# Designing a nanobody against a flavin reductase-like domain-containing protein

The target is a bacterial flavin reductase-like domain-containing protein.

Target sequence: MKSFLPSMFYYGFPVVLLTTTDKDGNADVTPISCTFTLGTNAVIALVKLNKAYHNVMEVPEVVFNLPSAEMWEKVEAIAPYTAQNPVPPQKQGKYTYTDDKFAIAGFTKLPSDKVRAPRIAECPIQAEAKVKQVNDRDNFALIELEFVQVHAQDHLVIEENKINPLEWHPLIYNFKHYYSLGEHKGLNFTIK

Starting nanobody: QVQLQESGGGLVQPGGSLRLSCIASGRTFDIDSMGWFRQVPGKERTFVSGISWDGDSQYYVNSVKGRFTISRDRAKNTVYLQMNSLKPEDTAVYYCAAQIDWFIYLYWGQGTQVTVSS

The two are predicted to dock like this:
Amino acid sequence: MKSFLPSMFYYGFPVVLLTTTDKDGNADVTPISCTFTLGTNAVIALVKLNKAYHNVMEVPEVVFNLPSAEMWEKVEAIAPYTAQNPVPPQKQGKYTYTDDKFAIAGFTKLPSDKVRAPRIAECPIQAEAKVKQVNDRDNFALIELEFVQVHAQDHLVIEENKINPLEWHPLIYNFKHYYSLGEHKGLNFTIK
Amino acid sequence: QVQLQESGGGLVQPGGSLRLSCIASGRTFDIDSMGWFRQVPGKERTFVSGISWDGDSQYYVNSVKGRFTISRDRAKNTVYLQMNSLKPEDTAVYYCAAQIDWFIYLYWGQGTQVTVSS
Repeated sequence: MKSFLPSMFYYGFPVVLLTTTDKDGNADVTPISCTFTLGTNAVIALVKLNKAYHNVMEVPEVVFNLPSAEMWEKVEAIAPYTAQNPVPPQKQGKYTYTDDKFAIAGFTKLPSDKVRAPRIAECPIQAEAKVKQVNDRDNFALIELEFVQVHAQDHLVIEENKINPLEWHPLIYNFKHYYSLGEHKGLNFTIK
Repeated sequence: QVQLQESGGGLVQPGGSLRLSCIASGRTFDIDSMGWFRQVPGKERTFVSGISWDGDSQYYVNSVKGRFTISRDRAKNTVYLQMNSLKPEDTAVYYCAAQIDWFIYLYWGQGTQVTVSS
């Protein structure tokens, strides 16, 4: 056993494709994994250099779009895009200029019911949320949210208001590696 | 890897101006956004200004809007912070930062001192 302080600690978090919008209606999609939920509440972390942070400060509404594990290539496709135009020689063949990450990944924007940020149709679960509180730190903010509407593909929904854990296959981000869930191990004692 | 080097700090009178520069080197084509943070001794580092790599999006904390202007030179991998109408409360160590990974990781410069006093 070694003792250390790591430079990154993404120890297996679900990927969230966070959609936001600015005051003019220009949507953005940002993959994140620094999230947790409790009941209908969530907390995310956004670095202050990120467009999503600045969008949230103008329009305090987001959508959590949850990609399935097989969508990992679409998620990775938006990472190498650059805003540089023309593309520098060092990036040619690896990076492509675009101002539309949705088109690059093949994501279809859908209007939301309760918030101004769009949903991503290809994500099997889409959760609209409103900002409750922003806690600023030096280089990032912790943002508390409340879910106000969840959408899920019909086959994922049981008992009108639950996600079927046997059918939901989230994309997992584990120290820069993409994983699916592994083998099902058992049930919580409250399930009969 | 990315290395960031700031310059242009110094001592200035209230109402004066300074221009900070930050040169990025190494794997600079992976940079998504750059910006400036500042730190007063005994306090947390706070956001000042940011700019997307294309330069189309510029962000400012409210206390510096209208006084500070962020810009960049794509050819030189350099970000500038033009600081006008400086106030004593702008006194801090200014850090350049660059975002590389979409999940969260910032590279930091060493900092440059800005002191605003008579």

Every structure and binding outcome here is a prediction drawn from a modelled interface, not a measurement.

1. What does Y59K/D101W do to the starting nanobody? The variant comes out far behind in the prediction. Originally, binder Tyr59 in CDR2 rests against target Lys51 and His54, while binder Asp101 in CDR3 grazes target Tyr173 and Lys176. The new lysine may be repelled by Lys51, and tryptophan may crowd the loop, but the variant cannot be placed reliably enough to tell.

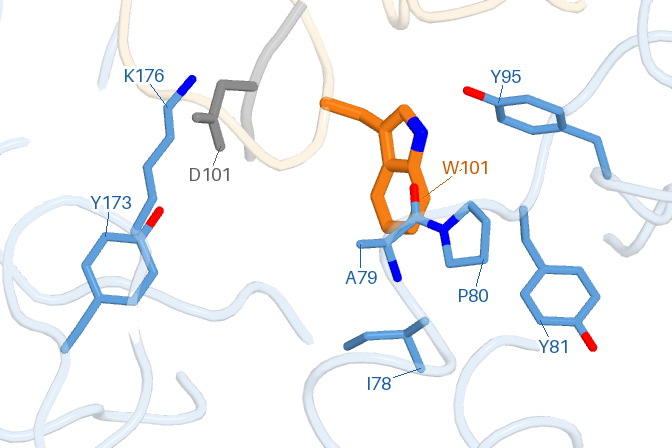
D101W is laid onto the starting pose, with the old side chain gray, the new one orange and target residues, including Tyr173 and Lys176, blue. The close-ups each come from a single predicted structure, whose polar contacts are dashed; the text follows the consensus of the predictions, so the two can differ.

2. How does CDR3 take W102H/I104P/L106I? This version falls far behind the parent sequence, the best design so far. The parent's Trp102 lies against a largely hydrophobic target patch including Pro31, Ile32 and Tyr178, and its Leu106 meets target Leu49 and Asn139. Binder Ile104 makes a backbone hydrogen bond to target Tyr10. Histidine offers less nonpolar surface and proline constrains the backbone, though without a dependable pose these remain possible causes only.

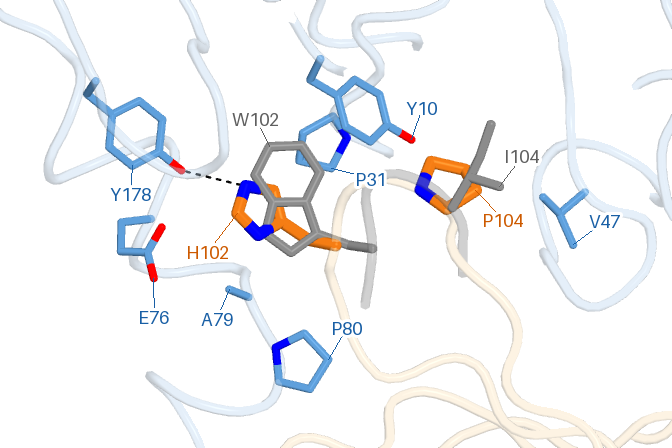
W102H and I104P are shown with target residues including Tyr10, Pro31 and Tyr178.

3. Where does F29P/I104L/L106S land? It finishes far behind in the prediction. In the parent sequence, CDR1 residue Phe29 contacts target Gln90, Lys91 and Tyr95, and binder Ile104 meets target Cys34, Ala45 and Val47. Losing the aromatic ring, reshaping position 104 or putting a small polar serine beside target Leu49 could each loosen the fit. The new contacts are uncertain.

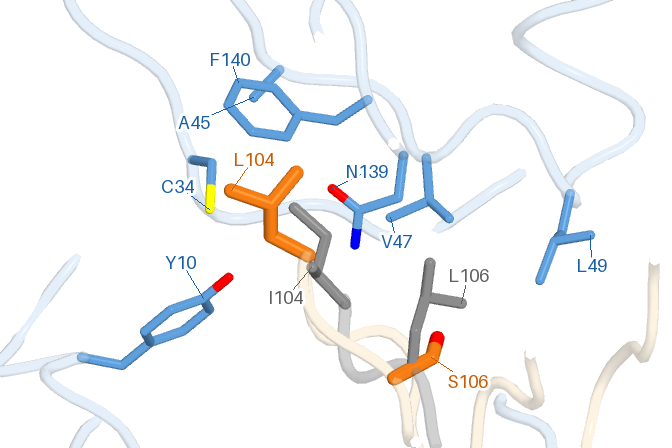
I104L and L106S appear with target Cys34, Val47, Leu49 and their neighbours.

4. What follows from F29S/D54G/W102F? The design comes out behind the parent sequence. Binder Asp54 in CDR2 only brushes target Ala83, whereas binder Phe29 and Trp102 supply broad aromatic contacts. Shrinking both aromatic side chains plausibly costs buried surface, but the model settles on no clear arrangement that would confirm it.

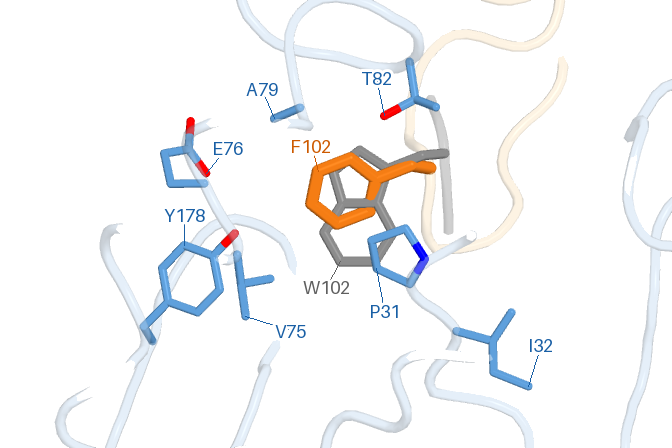
W102F is shown among target residues including Pro31, Ile32 and Tyr178.

5. How does W102M/F103R/I104P compare? It trails the parent sequence in the prediction. Binder Phe103 normally sits against target Tyr10, Ser33 and Tyr173, in the middle of a hydrophobic stretch of CDR3. This round replaces two adjacent aromatic side chains with flexible ones and adds a proline. No trustworthy pose results, and the effects cannot be separated.

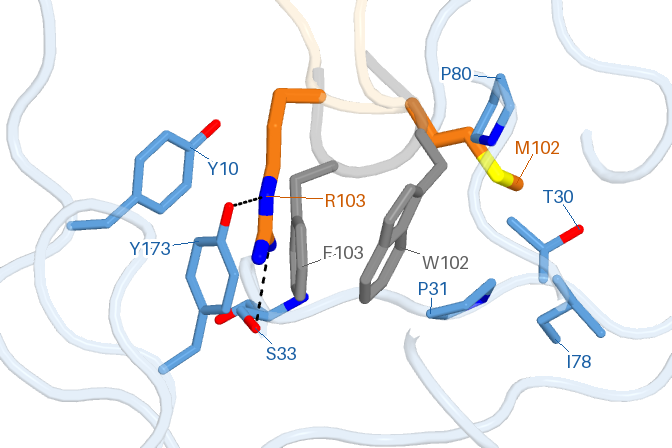
W102M and F103R appear with target residues including Tyr10, Pro31 and Tyr173.

6. What happens with D32L/D54N? The pair comes out ahead in the prediction and is carried forward. Binder Asp32 in CDR1 has no consistent partner, but leucine there reaches target Pro80. Binder Asn54 stays lightly in touch with target Ala83 and now skirts target Tyr97 and Asp99. A new nonpolar contact and less negative charge near Asp99 may both help. Elsewhere, binder Trp102 trades target Val75 for Thr30, binder Leu106 gains target Val47, and binder Ile104 loses its hydrogen bond to target Tyr10.

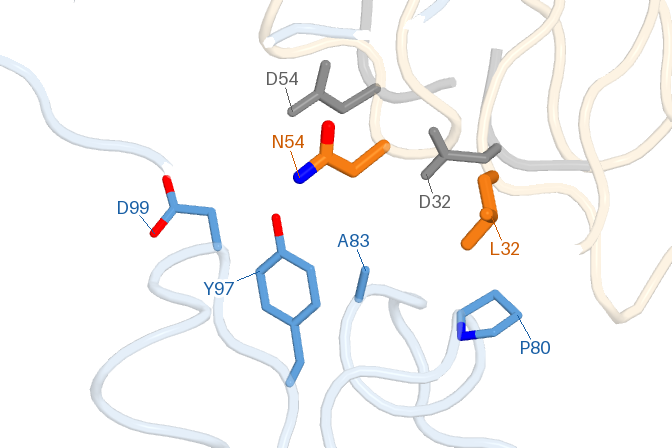
D32L and D54N are shown with target Pro80, Ala83, Tyr97 and Asp99.

7. What does G35F/W53H do to the new parent sequence? The prediction puts the variant far behind. Binder Gly35 in CDR1 lies just within reach of target Leu49, and binder Trp53 in CDR2 leans on target Gln84. There may be no room for phenylalanine, or histidine may cover too little surface. The variant's placement is too uncertain to decide.

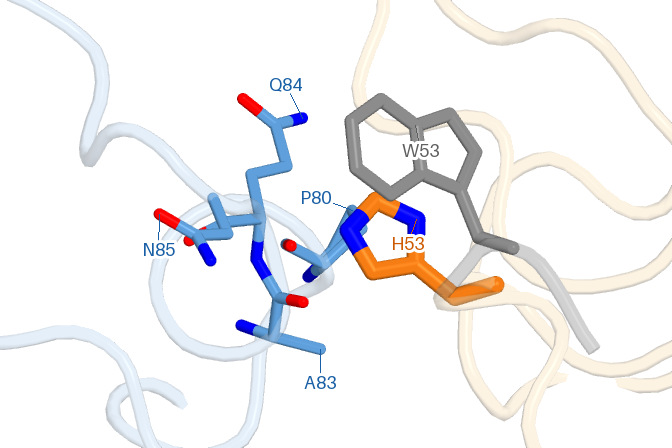
W53H is laid onto the parent's pose beside target Pro80, Ala83, Gln84 and Asn85.

8. And G35A/Y59K? This pair also comes out far behind, with no reliable pose. Even alanine's methyl group might crowd binder position 35, while replacing binder Tyr59 again removes a ring from target Lys51 and His54 and brings positive charge toward them. Neither change is tested alone, so either could be responsible.

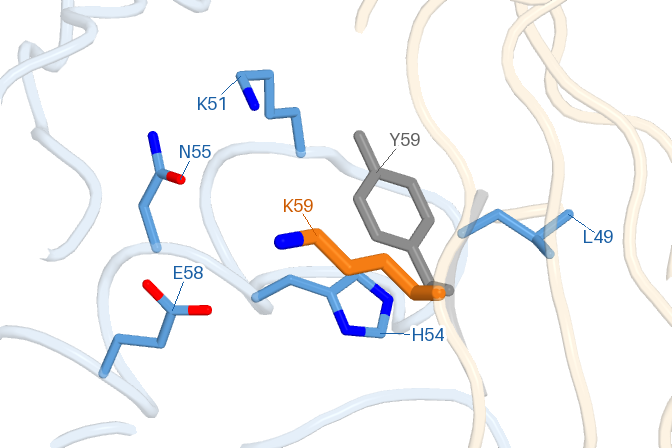
Y59K is laid onto the parent's pose near target residues including Lys51 and His54.

9. How does F29S/Y59T/F103R fare? It ends far behind the parent sequence. The parent's Phe29 now contacts target Tyr81, Pro88 and Gln90 and makes a backbone hydrogen bond to Gln84; serine merely grazes target Thr82. Binder Thr59 keeps target His54 but loses Lys51. Binder Arg103 makes only glancing contacts, giving up phenylalanine's broad packing and its backbone hydrogen bond to target Tyr10. The pose shifts, perhaps because all three loops lose support together.

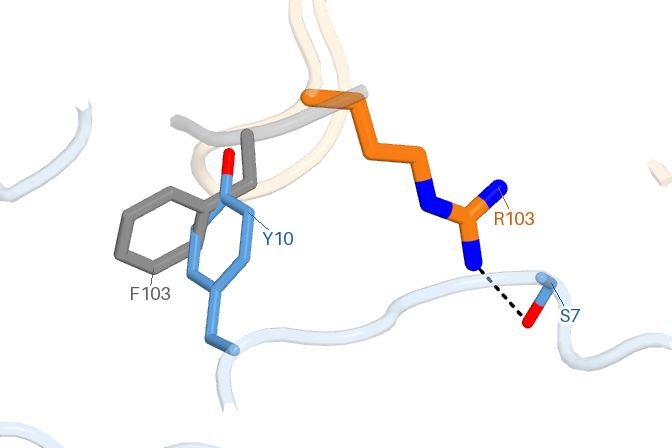
F103R is shown near target Ser7 and Tyr10, with the old binder laid onto the new pose.

10. What comes of D30Y/G55E/F103R? It moves ahead in the prediction and becomes the parent sequence. Binder Tyr30 keeps aspartate's contact with target Tyr81, without the hydrogen bond. Where glycine has no steady partner, binder Glu55 forms a salt bridge with target Lys51, although it also approaches the like-charged target Asp28. Binder Arg103 retains target Tyr10 and Tyr173 from phenylalanine's wider patch. The salt bridge may outweigh these losses, and arginine's presence here suggests that it does not explain round 9 by itself.

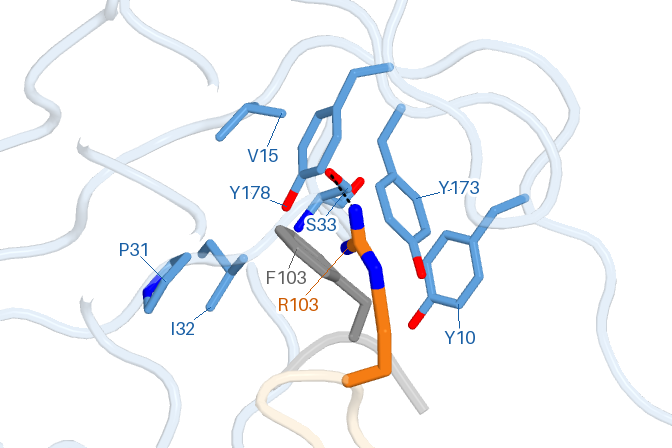
F103R appears with target residues including Tyr10, Ser33 and Tyr173.

11. Where does Q99G/W102M leave the design? It drops far behind the parent sequence. Binder Gln99 in CDR3 lightly meets target Val47, Leu49 and Asn50, while binder Trp102 rests on target Pro31 and Ile32. Glycine could loosen the loop, and methionine lacks tryptophan's flat face. Both explanations are tentative because the variant has no well-defined pose.

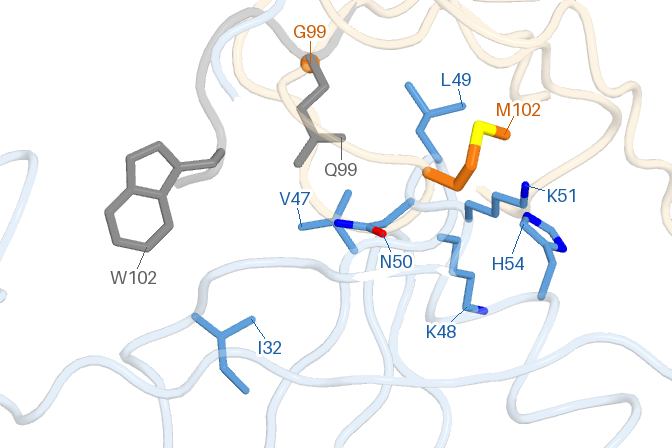
Q99G and W102M are laid onto the parent's pose with target residues including Ile32, Val47 and Leu49.

12. How does CDR2 respond to N54L/E55D/S57G? The variant comes out behind in the prediction. Binder Leu54 presses against target Asp99 and Lys101, where asparagine makes only light contacts. Binder Asp55 preserves the salt bridge to target Lys51, but Gly57 loses serine's faint contact with that lysine. Binder Trp53 gains target Ala83 as binder Tyr30 loses target Tyr81. That loss, or a nonpolar leucine among charged groups, may account for the result.

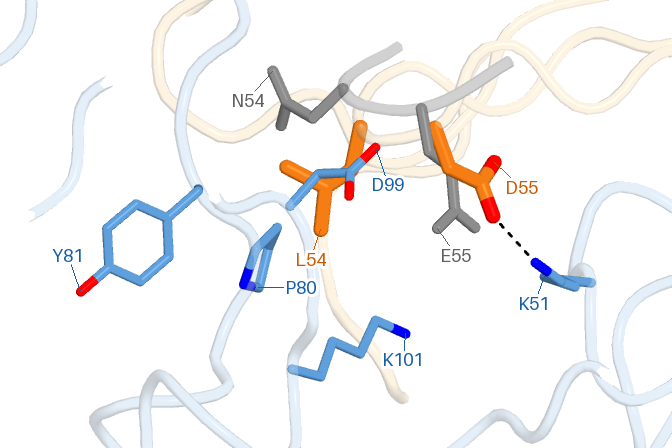
N54L and E55D are shown with target residues including Lys51, Asp99 and Lys101.

13. What is the effect of Q99W/I104S/Y105L? The design comes out far ahead in the prediction, and all three changes are kept. Binder Trp99 lies firmly against target Val47, Leu49 and Asn50, which glutamine only skims. Binder Leu105 meets target Phe140, replacing tyrosine's slight contact with target Asn139. Binder position 104 remains marginal, brushing target Val47 instead of Tyr10. Filling the space beside Val47 and Leu49 with a large ring is a plausible source of the gain, though it is not isolated.

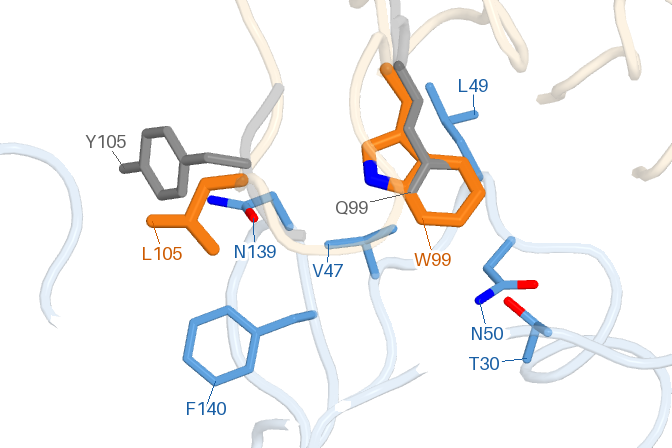
Q99W and Y105L appear with target residues including Val47, Leu49, Asn50 and Phe140.

14. What about F29L/Y59F/L105Y? It comes out about level with the parent sequence, which stays in place. Binder Leu29 loses phenylalanine's contacts with target Tyr81 and Gln84. Binder Phe59 still meets target Lys51 and His54, and binder Tyr105 still reaches target Phe140. Unless opposing effects cancel, the hydroxyl at position 59 is dispensable, position 105 accepts either bulky side chain, and Phe29 is not essential here.

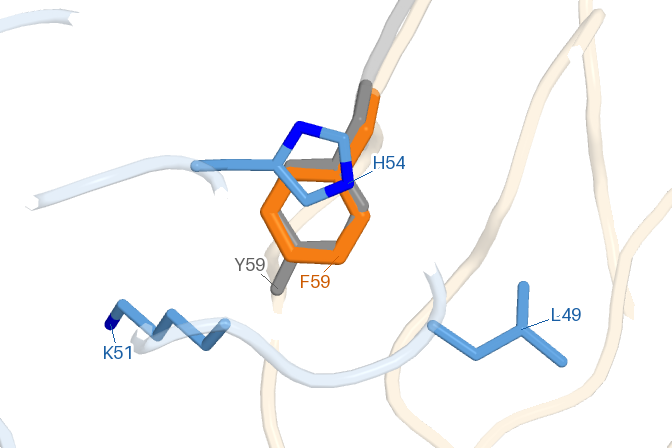
Y59F is shown beside target Leu49, Lys51 and His54.

15. How does R103T/L105R/L106N turn out? The prediction leaves it far behind the parent sequence. The parent's Arg103 now has a backbone hydrogen bond to target Tyr10 and a hydrogen bond to target Ser33. Threonine keeps the first but bonds to target Tyr173 in place of Ser33. Binder Arg105 loses target Phe140, and binder Asn106 loses target Val47 while scarcely reaching Leu49 and Asn139. Replacing both leucines with polar side chains probably undermines the hydrophobic contact.

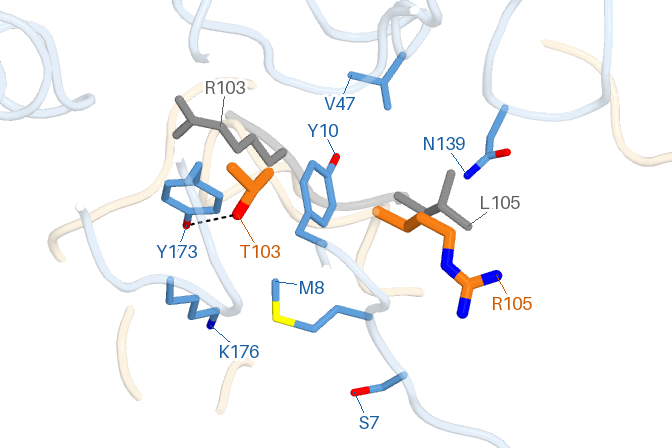
R103T and L105R appear with target residues including Tyr10, Asn139 and Tyr173.

16. What does F29L/Y59E/W99D bring? This variant lands far behind in the prediction. Binder Asp99 keeps target Leu49 but loses Val47 and Asn50. Binder Glu59 forms a salt bridge with target Lys51 as binder Glu55 loses its own, so one bridge simply replaces another. Binder Leu29 only brushes target Ala83. Since F29L is tolerated in round 14, exchanging the rings at 59 and 99 for acids is the likelier cost.

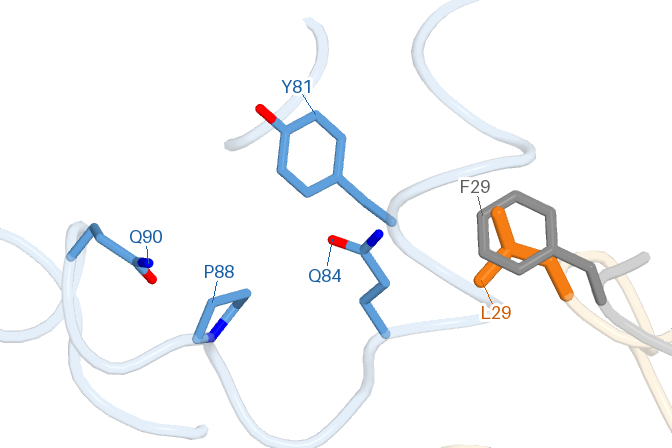
F29L is shown with target Tyr81, Gln84, Pro88 and Gln90.

The best design overall comes from round 13. It carries D30Y/D32L/D54N/G55E/Q99W/F103R/I104S/Y105L, has a confidently modelled interface and comes out far ahead of the starting nanobody in the prediction.

Final nanobody: QVQLQESGGGLVQPGGSLRLSCIASGRTFYILSMGWFRQVPGKERTFVSGISWNEDSQYYVNSVKGRFTISRDRAKNTVYLQMNSLKPEDTAVYYCAAWIDWRSLLYWGQGTQVTVSS

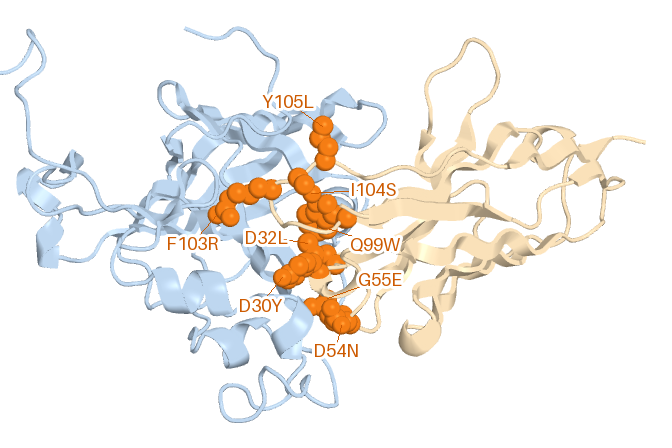
The final complex shows the target in pale blue and the binder in pale orange, with side chains that differ from the start as orange spheres.

What does this target want from a binder? Because the changes come in groups, the preferences at single positions are inferences. The predictions favor large hydrophobic side chains in CDR3: Trp99 and Leu106 over target Val47 and Leu49, leucine or tyrosine at 105 against target Phe140, and Trp102 beside target Thr30, Pro31 and Ile78. Binder position 103 can meet target Tyr10 and Tyr173 with either phenylalanine or arginine, and 104 can be small.

Around this core, they favor an aromatic ring at binder position 59 against target Lys51 and His54, and binder Glu55 pairing with target Lys51 and Lys101. Target Pro80 suits a nonpolar binder Leu32 and a neutral, polar binder Asn54, which hydrogen-bonds to its backbone in the final model. The binder's Ser33 and framework residues Phe37, Phe47 and Trp108 also make contact but are never varied.

The predictions disfavor combinations that shrink binder Trp102, put proline at 104, enlarge Gly35, remove the ring at 59, or place charged or small polar side chains at 99, 105 or 106.